# Refining an antibody Fv against a cyclophilin-like domain

An arginine on a surface loop gave this binding site a positive charge beside a stretch rich in tyrosines. The target was a cyclophilin-like domain-containing protein from Sutterellaceae, and the binder was an antibody Fv. Nothing was measured in a laboratory: every structure and outcome was computed.

Target sequence: MTDFIRFTAGGRTFKVELADTPAARAFRKVLPAKLPMLELNGNEKYFHFRDRTFPAAPAVHAKAGDVMLYQDDYVVIFYMTPENSPYTYTRIGRVTDTKDLIRALGSGNVDVSWE

Starting design: VH: QVQLPESGPRLVKPSETLSLTCSVSGESITNIYAAWTWIRQHPGKGLEWIGNIYYNGGTNYSPSLKTRLTISIDTSKNQFYLRLNSATAADTAVYYCARGEVGGSRGDGGGITLDVWGQGTTVTVSS VL: DIVMTQSPLSLPVTPGEPASISCRSSQSVVDNNGFIFLDWYLQKPGQSPQLLIYLASMRGSGVPDRFSGSGSGTYFTLKISRVEAEDVGVYYCMQSQHFPITFGQGTKVEIK

Backbone model:
Amino acid sequence: MTDFIRFTAGGRTFKVELADTPAARAFRKVLPAKLPMLELNGNEKYFHFRDRTFPAAPAVHAKAGDVMLYQDDYVVIFYMTPENSPYTYTRIGRVTDTKDLIRALGSGNVDVSWE
Amino acid sequence: QVQLPESGPRLVKPSETLSLTCSVSGESITNIYAAWTWIRQHPGKGLEWIGNIYYNGGTNYSPSLKTRLTISIDTSKNQFYLRLNSATAADTAVYYCARGEVGGSRGDGGGITLDVWGQGTTVTVSS
Amino acid sequence: DIVMTQSPLSLPVTPGEPASISCRSSQSVVDNNGFIFLDWYLQKPGQSPQLLIYLASMRGSGVPDRFSGSGSGTYFTLKISRVEAEDVGVYYCMQSQHFPITFGQGTKVEIK
Repeated sequence: MTDFIRFTAGGRTFKVELADTPAARAFRKVLPAKLPMLELNGNEKYFHFRDRTFPAAPAVHAKAGDVMLYQDDYVVIFYMTPENSPYTYTRIGRVTDTKDLIRALGSGNVDVSWE
Repeated sequence: QVQLPESGPRLVKPSETLSLTCSVSGESITNIYAAWTWIRQHPGKGLEWIGNIYYNGGTNYSPSLKTRLTISIDTSKNQFYLRLNSATAADTAVYYCARGEVGGSRGDGGGITLDVWGQGTTVTVSS
Repeated sequence: DIVMTQSPLSLPVTPGEPASISCRSSQSVVDNNGFIFLDWYLQKPGQSPQLLIYLASMRGSGVPDRFSGSGSGTYFTLKISRVEAEDVGVYYCMQSQHFPITFGQGTKVEIK
């Protein structure tokens, strides 16, 4: 059975297919949550969990639609691929349908409801 | 745990350069979300932001200090630095380094939250 | 530069009672999407400042839930629901919506 979570931003809900990683399983356990997610670099929204960590694993480069863990305490939605970036992330999941993702997240900081 | 010890000379003569080092431990200084920040506190006074530097070398400086100020980063040593030229007695203060967490977007002002602070080092500018 | 004005500047407190500190900015510290870049810091005697509240209302790491922040626009409040002896020190608000980053002048909280 494929495992899924969802997030809602800009009035649109996105389905996220969870990766088979300890980080994905741990992140699911903190949901539901409304997270104030901050814009960076024109390609990502992130939230820094200051009171907990998630299991980091061998990291890979991010692509548009990915939900990722940076270090062990930043959860990140990528809405555009960070081209030529040296940074790598632990997989949490991937948005199954990225249509309207950029518009829904908008150009700045955004509140994202996760479930 | 992230720690940010400051180091450098505690006594600086007027007209000389005030130079400090912040050694970052517990994480890489290349943290993409970090704004590595200098703050100072004059004797008996409040806090004053000096400036910050990002992993890629970009800087923001306090306008009142900008003409004398250089903040730099050395990722191979996991350190960032403060240089304040032409020191005067008015530069006597406790100097803190801090990790800022950036938030911002195109068209908005940036946001920086100072979530980890060093212990501070007192610098006296006196003859 | 945005001027941050705190009130009161000195706040004697009795342990177990509530306390409240206000901070007013000379212009809005809210971004175009409603995010509020207003933080609160506590400097305990002989210590470095530490983060209490960020984004006006989010508690920093390890910060007890007796601390809460609120406000919008140009007026912000930090509340301590039941003051403890360890809460003494100087409280600063800070805005980071606009460079240069600026702090309030501080509110000294002490046991009376």

Numbering runs sequentially along each chain. Binder residues carry the prefix VH or VL, and unprefixed residues belong to the target.

Initially, VH E101 and VH D115 formed salt bridges with that arginine, R50. VH Y33 lay among L40, Y46, Y70 and Y74, while VL F35 covered a patch around P36 and V110.

## Round 1: VH E101D

Compared with the starting design, VH E101D was computed to be positive for binding. The shorter acid in CDR-H3 kept the R50 salt bridge and the hydrogen bond to H48, and traded packing against Y46 for a hydrogen bond to Y74. Aspartate may have fitted the same charge more comfortably. The replacement was carried forward.

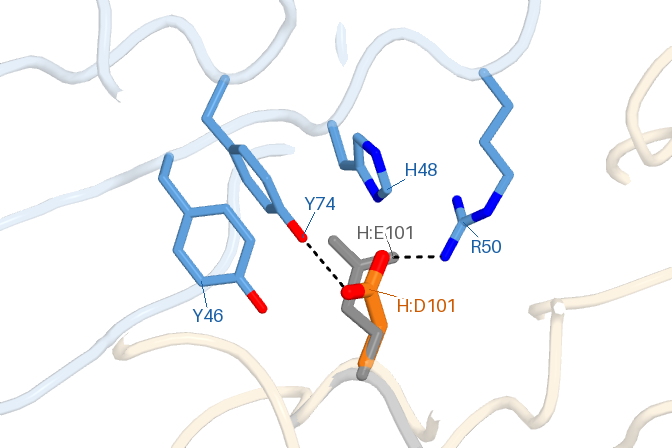
VH E101D, with the old side chain gray, the new one orange, and target residues Y46, H48, R50 and Y74 blue. Throughout, dashed lines are the polar contacts of just the one model drawn; the discussion ignores those that don't recur across predictions.

## Round 2: VH T30S/I32Y/V102R/R106S

For VH T30S/I32Y/V102R/R106S, the predicted result was a gain over the best design so far. Where isoleucine had just been touching Y87 alone, VH Y32 also reached L40 and Y70 and hydrogen-bonded to N41. VH R102 added packing against L40, VH S30 preserved a backbone hydrogen bond to Y87, and VH S106 gave up S107 and G108. Fuller coverage of L40 may have helped, though no replacement was isolated. All four were kept.

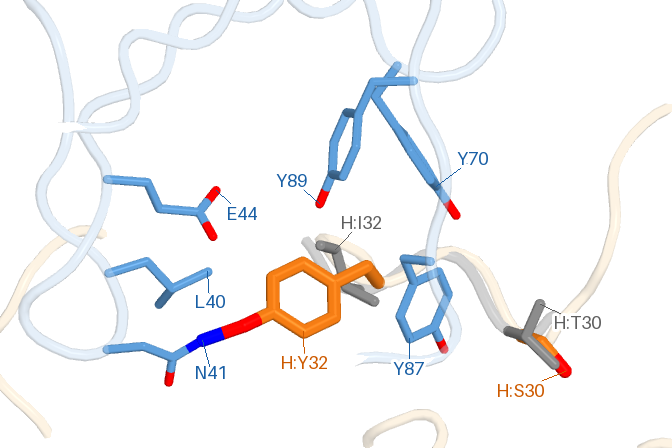
VH I32Y and VH T30S beside L40, N41, Y70 and Y87.

## Round 3: VH G58I

The VH G58I variant was predicted to bind about as strongly as the best design so far. Neither residue at this CDR-H2 position made steady contact with the target, and glycine stayed.

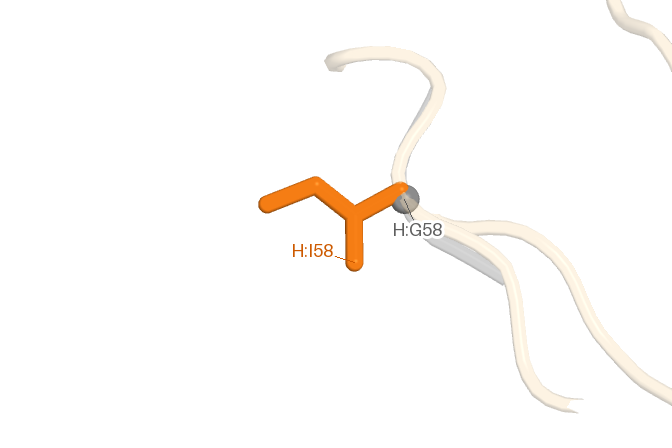
VH G58I, with no target residue near enough to draw.

## Round 4: VH D101K and VL Y54Q/G60H/S61W

In the prediction, VH D101K with VL Y54Q/G60H/S61W performed far worse than the best design so far and was discarded. VH D101, VL Y54 and VL S61 had all engaged R50. Reversing a charge beside that arginine was a plausible cause, but the variant could not be placed reliably, leaving its contacts unknown.

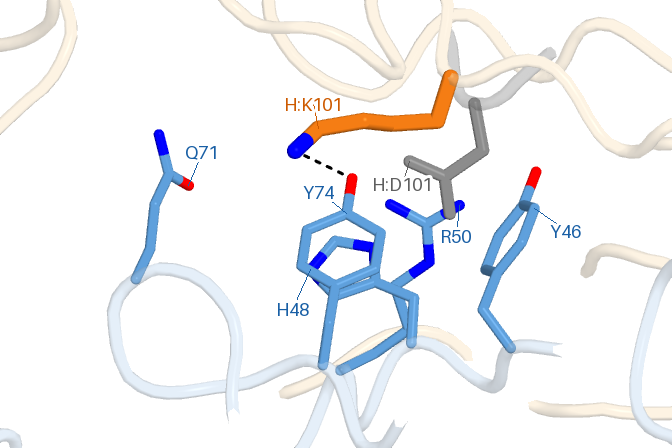
VH D101K with Y46, H48, R50, Q71 and Y74.

## Round 5: VH A35S and VL G60A

VH A35S with VL G60A seemed to leave modelled complex formation unaffected. Neither new side chain held the target. Elsewhere, VH Y33 gained a hydrogen bond to Y89 while VL Y54 slipped off R50. The pair was not adopted.

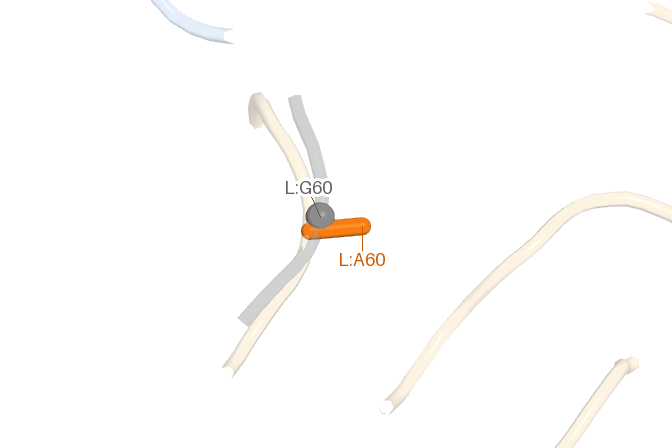
VL G60A, with no target residue within drawing range.

## Round 6: VL N33L

VL N33L was computed to be strongly negative for binding. The asparagine in CDR-L1 had hydrogen-bonded to the backbone of N109, whereas leucine merely rested against G108 and N109. This loop probably needed a polar partner for its backbone, which a hydrocarbon side chain cannot supply. Asparagine was retained.

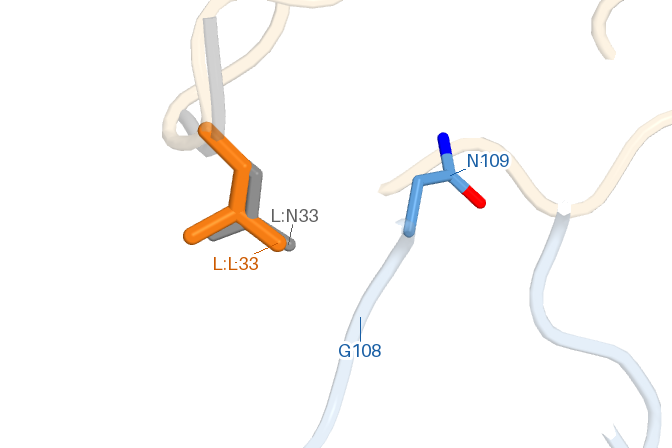
VL N33L beside G108 and N109.

## Round 7: VH T113I and VL M58Y/G60R/S61I

For VH T113I with VL M58Y/G60R/S61I, predicted binding was level with the best design so far. VL R60 formed a salt bridge with D51, and VL Y58 exchanged F47 packing for a hydrogen bond to D111. However, VL I61 lost serine's hold on R50, which VH I113 only grazed. Gains and losses may have cancelled, and the set was dropped.

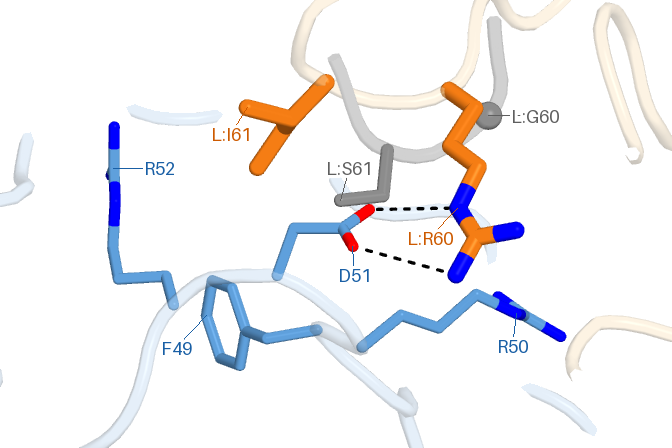
VL S61I and VL G60R near R50 and D51, with the old binder laid onto the new pose.

## Round 8: VH Y33F/R102G/T113P and VL L55I

The variant carrying VH Y33F/R102G/T113P and VL L55I was expected to bind less strongly than the best design so far. Lacking a hydroxyl, VH F33 lost the hydrogen bond to E44. VH G102 lost L40 packing and the backbone bond to Y46, and nearby VH Y32 released N41. The other two positions kept similar contacts, so the loss plausibly arose around L40 and E44. None was kept.

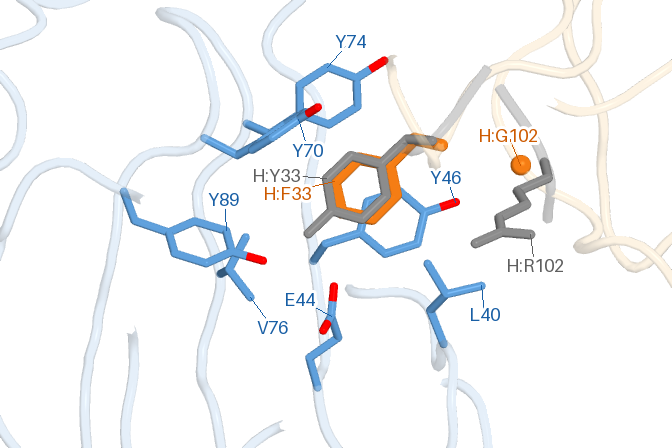
VH Y33F and VH R102G among L40, E44, Y46, Y70 and Y74.

## Round 9: VH D101K

Alone, VH D101K performed far worse in the prediction than the best design so far. Lysine still touched H48 and hydrogen-bonded to Y74, but the R50 salt bridge and H48 hydrogen bond vanished. A positive charge probably suited this arginine's neighborhood poorly, and could have accounted for much of round 4. Aspartate stayed.

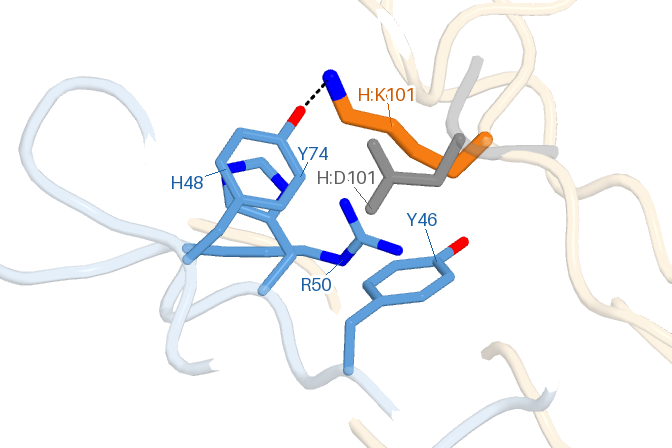
VH D101K beside Y46, H48, R50 and Y74.

## Round 10: VL S61K

VL S61K appeared to make no difference to predicted complex formation and was not kept. Lysine lay against R50 without serine's hydrogen bond to its backbone, suggesting that this bond was dispensable.

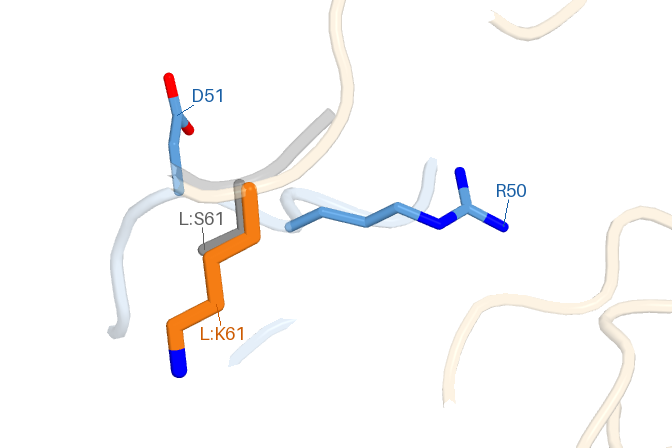
VL S61K next to R50 and D51.

## Round 11: VL F35M

The computed effect of VL F35M on binding was negative. Methionine maintained contact with P36, N109, V110 and D111 but no longer reached L38. A flat, rigid ring apparently covered this patch better than a flexible chain, and phenylalanine remained.

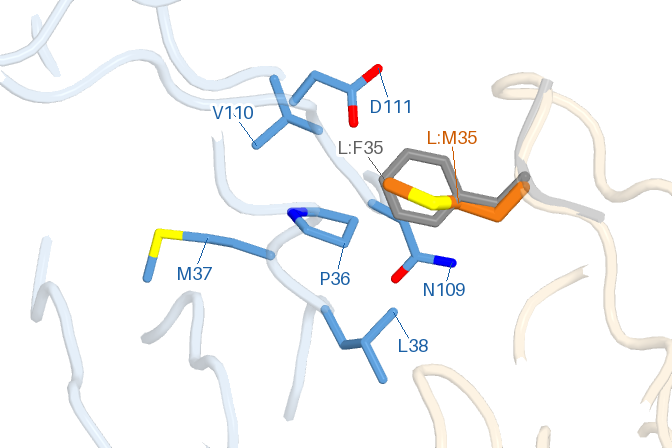
VL F35M against P36, L38, N109, V110 and D111.

## Round 12: VL G60N

For VL G60N, the binding prediction was parity with the best design so far. Glycine had brushed D51, and asparagine only brushed R50, consistent with a tolerant position at the rim. The design stayed unchanged.

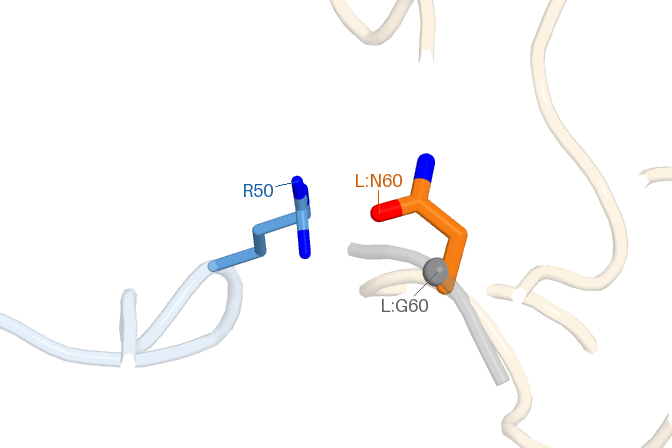
VL G60N near R50.

## Round 13: VH S30R/Y32T/R102Q and VL F35L

VH S30R/Y32T/R102Q with VL F35L was predicted to bind more weakly than the best design so far and was set aside. VH R30 and VH Q102 preserved their predecessors' contacts. By contrast, VH T32 retained only Y87, and VL L35 only P36 and N109. Removing the aromatic rings was the likely cause, although their shares could not be separated.

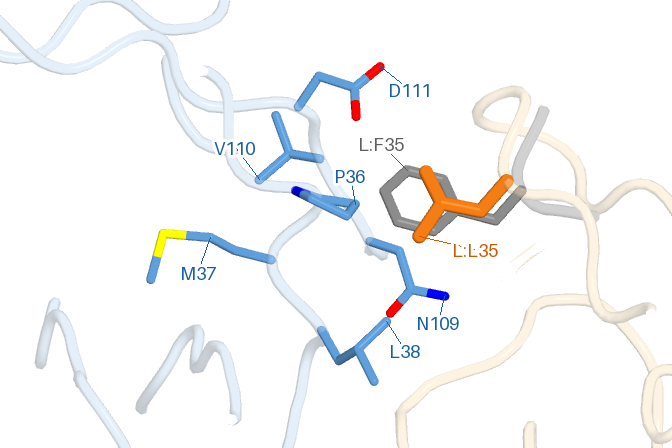
VL F35L beside P36, L38, N109, V110 and D111.

## Round 14: VH Y33D/Y55R/S105V and VL F37M

As modelled, VH Y33D/Y55R/S105V with VL F37M fared far worse than the best design so far and was rejected. No trustworthy arrangement of the complex emerged. VH Y33 had nestled among target tyrosines and bonded to E44, so aspartate there may have cost packing and repelled that acid. Replacing VH Y55, which had leaned on Y87, or either remaining residue could also have contributed.

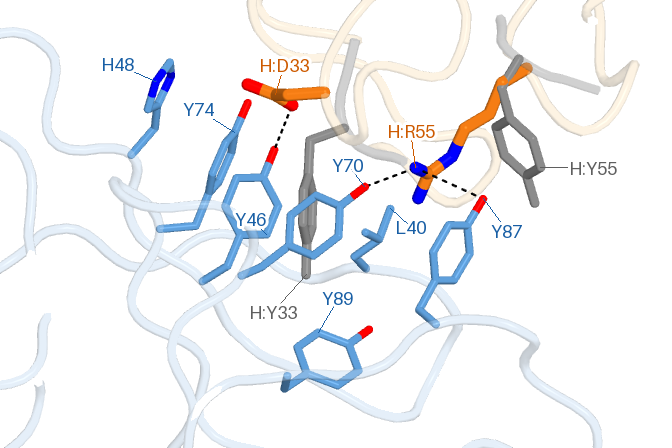
VH Y33D and VH Y55R with L40, Y46, Y70, Y74 and Y87.

## Round 15: VH S30T/Y32I/D101E/R102V

Relative to the best design so far, VH S30T/Y32I/D101E/R102V seemed to disfavor modelled complex formation. These replacements restored starting residues. VH I32 reached L40, Y70 and Y87 but could not bond to N41, VH V102 lost L40, and VH E101 kept the salt bridge. The result supported the earlier replacements as a group, and they stayed.

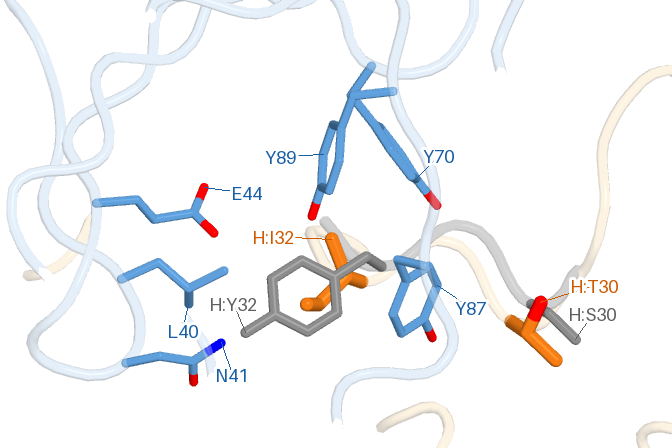
VH Y32I and VH S30T near L40, N41, Y70 and Y87.

## Round 16: VH A35S and VL I101P

VH A35S with VL I101P was computed to be positive for binding, and both were kept. Neither position steadily touched the target. Elsewhere, VH Y33 gained Y89, VH T113 gained R50 and VL F35 gained M37, while hydrogen bonds from VH D101 to Y74 and VL N33 to N109 disappeared. These mixed shifts did not clearly explain the gain. Round 5, which included VH A35S without benefit, hinted at a role for proline, but that replacement was never tested alone.

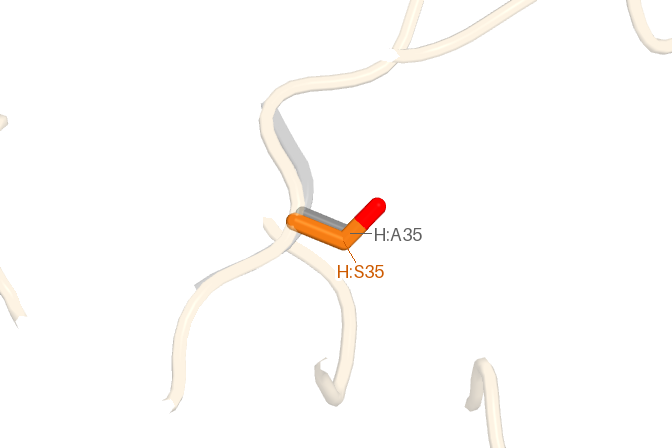
VH A35S, with no target residue close enough to show.

## The resulting design

The best design overall carried VH T30S/I32Y/A35S/E101D/V102R/R106S and VL I101P. Its predicted binding was far better than the start's, and its interface was modelled with confidence.

Final sequence: VH: QVQLPESGPRLVKPSETLSLTCSVSGESISNYYASWTWIRQHPGKGLEWIGNIYYNGGTNYSPSLKTRLTISIDTSKNQFYLRLNSATAADTAVYYCARGDRGGSSGDGGGITLDVWGQGTTVTVSS VL: DIVMTQSPLSLPVTPGEPASISCRSSQSVVDNNGFIFLDWYLQKPGQSPQLLIYLASMRGSGVPDRFSGSGSGTYFTLKISRVEAEDVGVYYCMQSQHFPPTFGQGTKVEIK

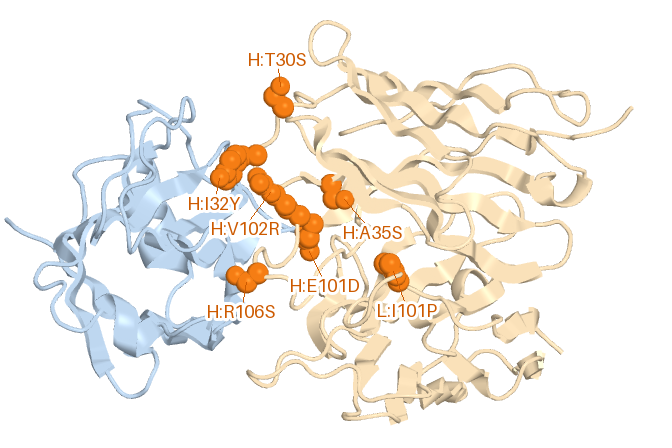
The final complex, with the target pale blue, the binder pale orange and the changed side chains as orange spheres.

## What this target wants from a binder

The predictions favored an acid at VH 101 facing R50, with aspartate preferred to glutamate. They also favored aromatic side chains: tyrosines at VH 32 and VH 33, packing around L40 and Y70 and bonding to N41 and E44, and phenylalanine at VL 35 across P36, L38 and V110. A long side chain at VH 102 reached L40, although its value, like that of the tyrosines, was inferred from combined replacements. VL 33 appeared to need a polar group for the target's backbone, which asparagine met at N109 or, in the final design, S107.

Replacements at VH 58, VL 60 and VL 61 offered no predicted benefit. The changes to avoid were a positive charge at VH 101, a hydrophobic side chain such as leucine at VL 33, and removal of the aromatic rings that covered the site.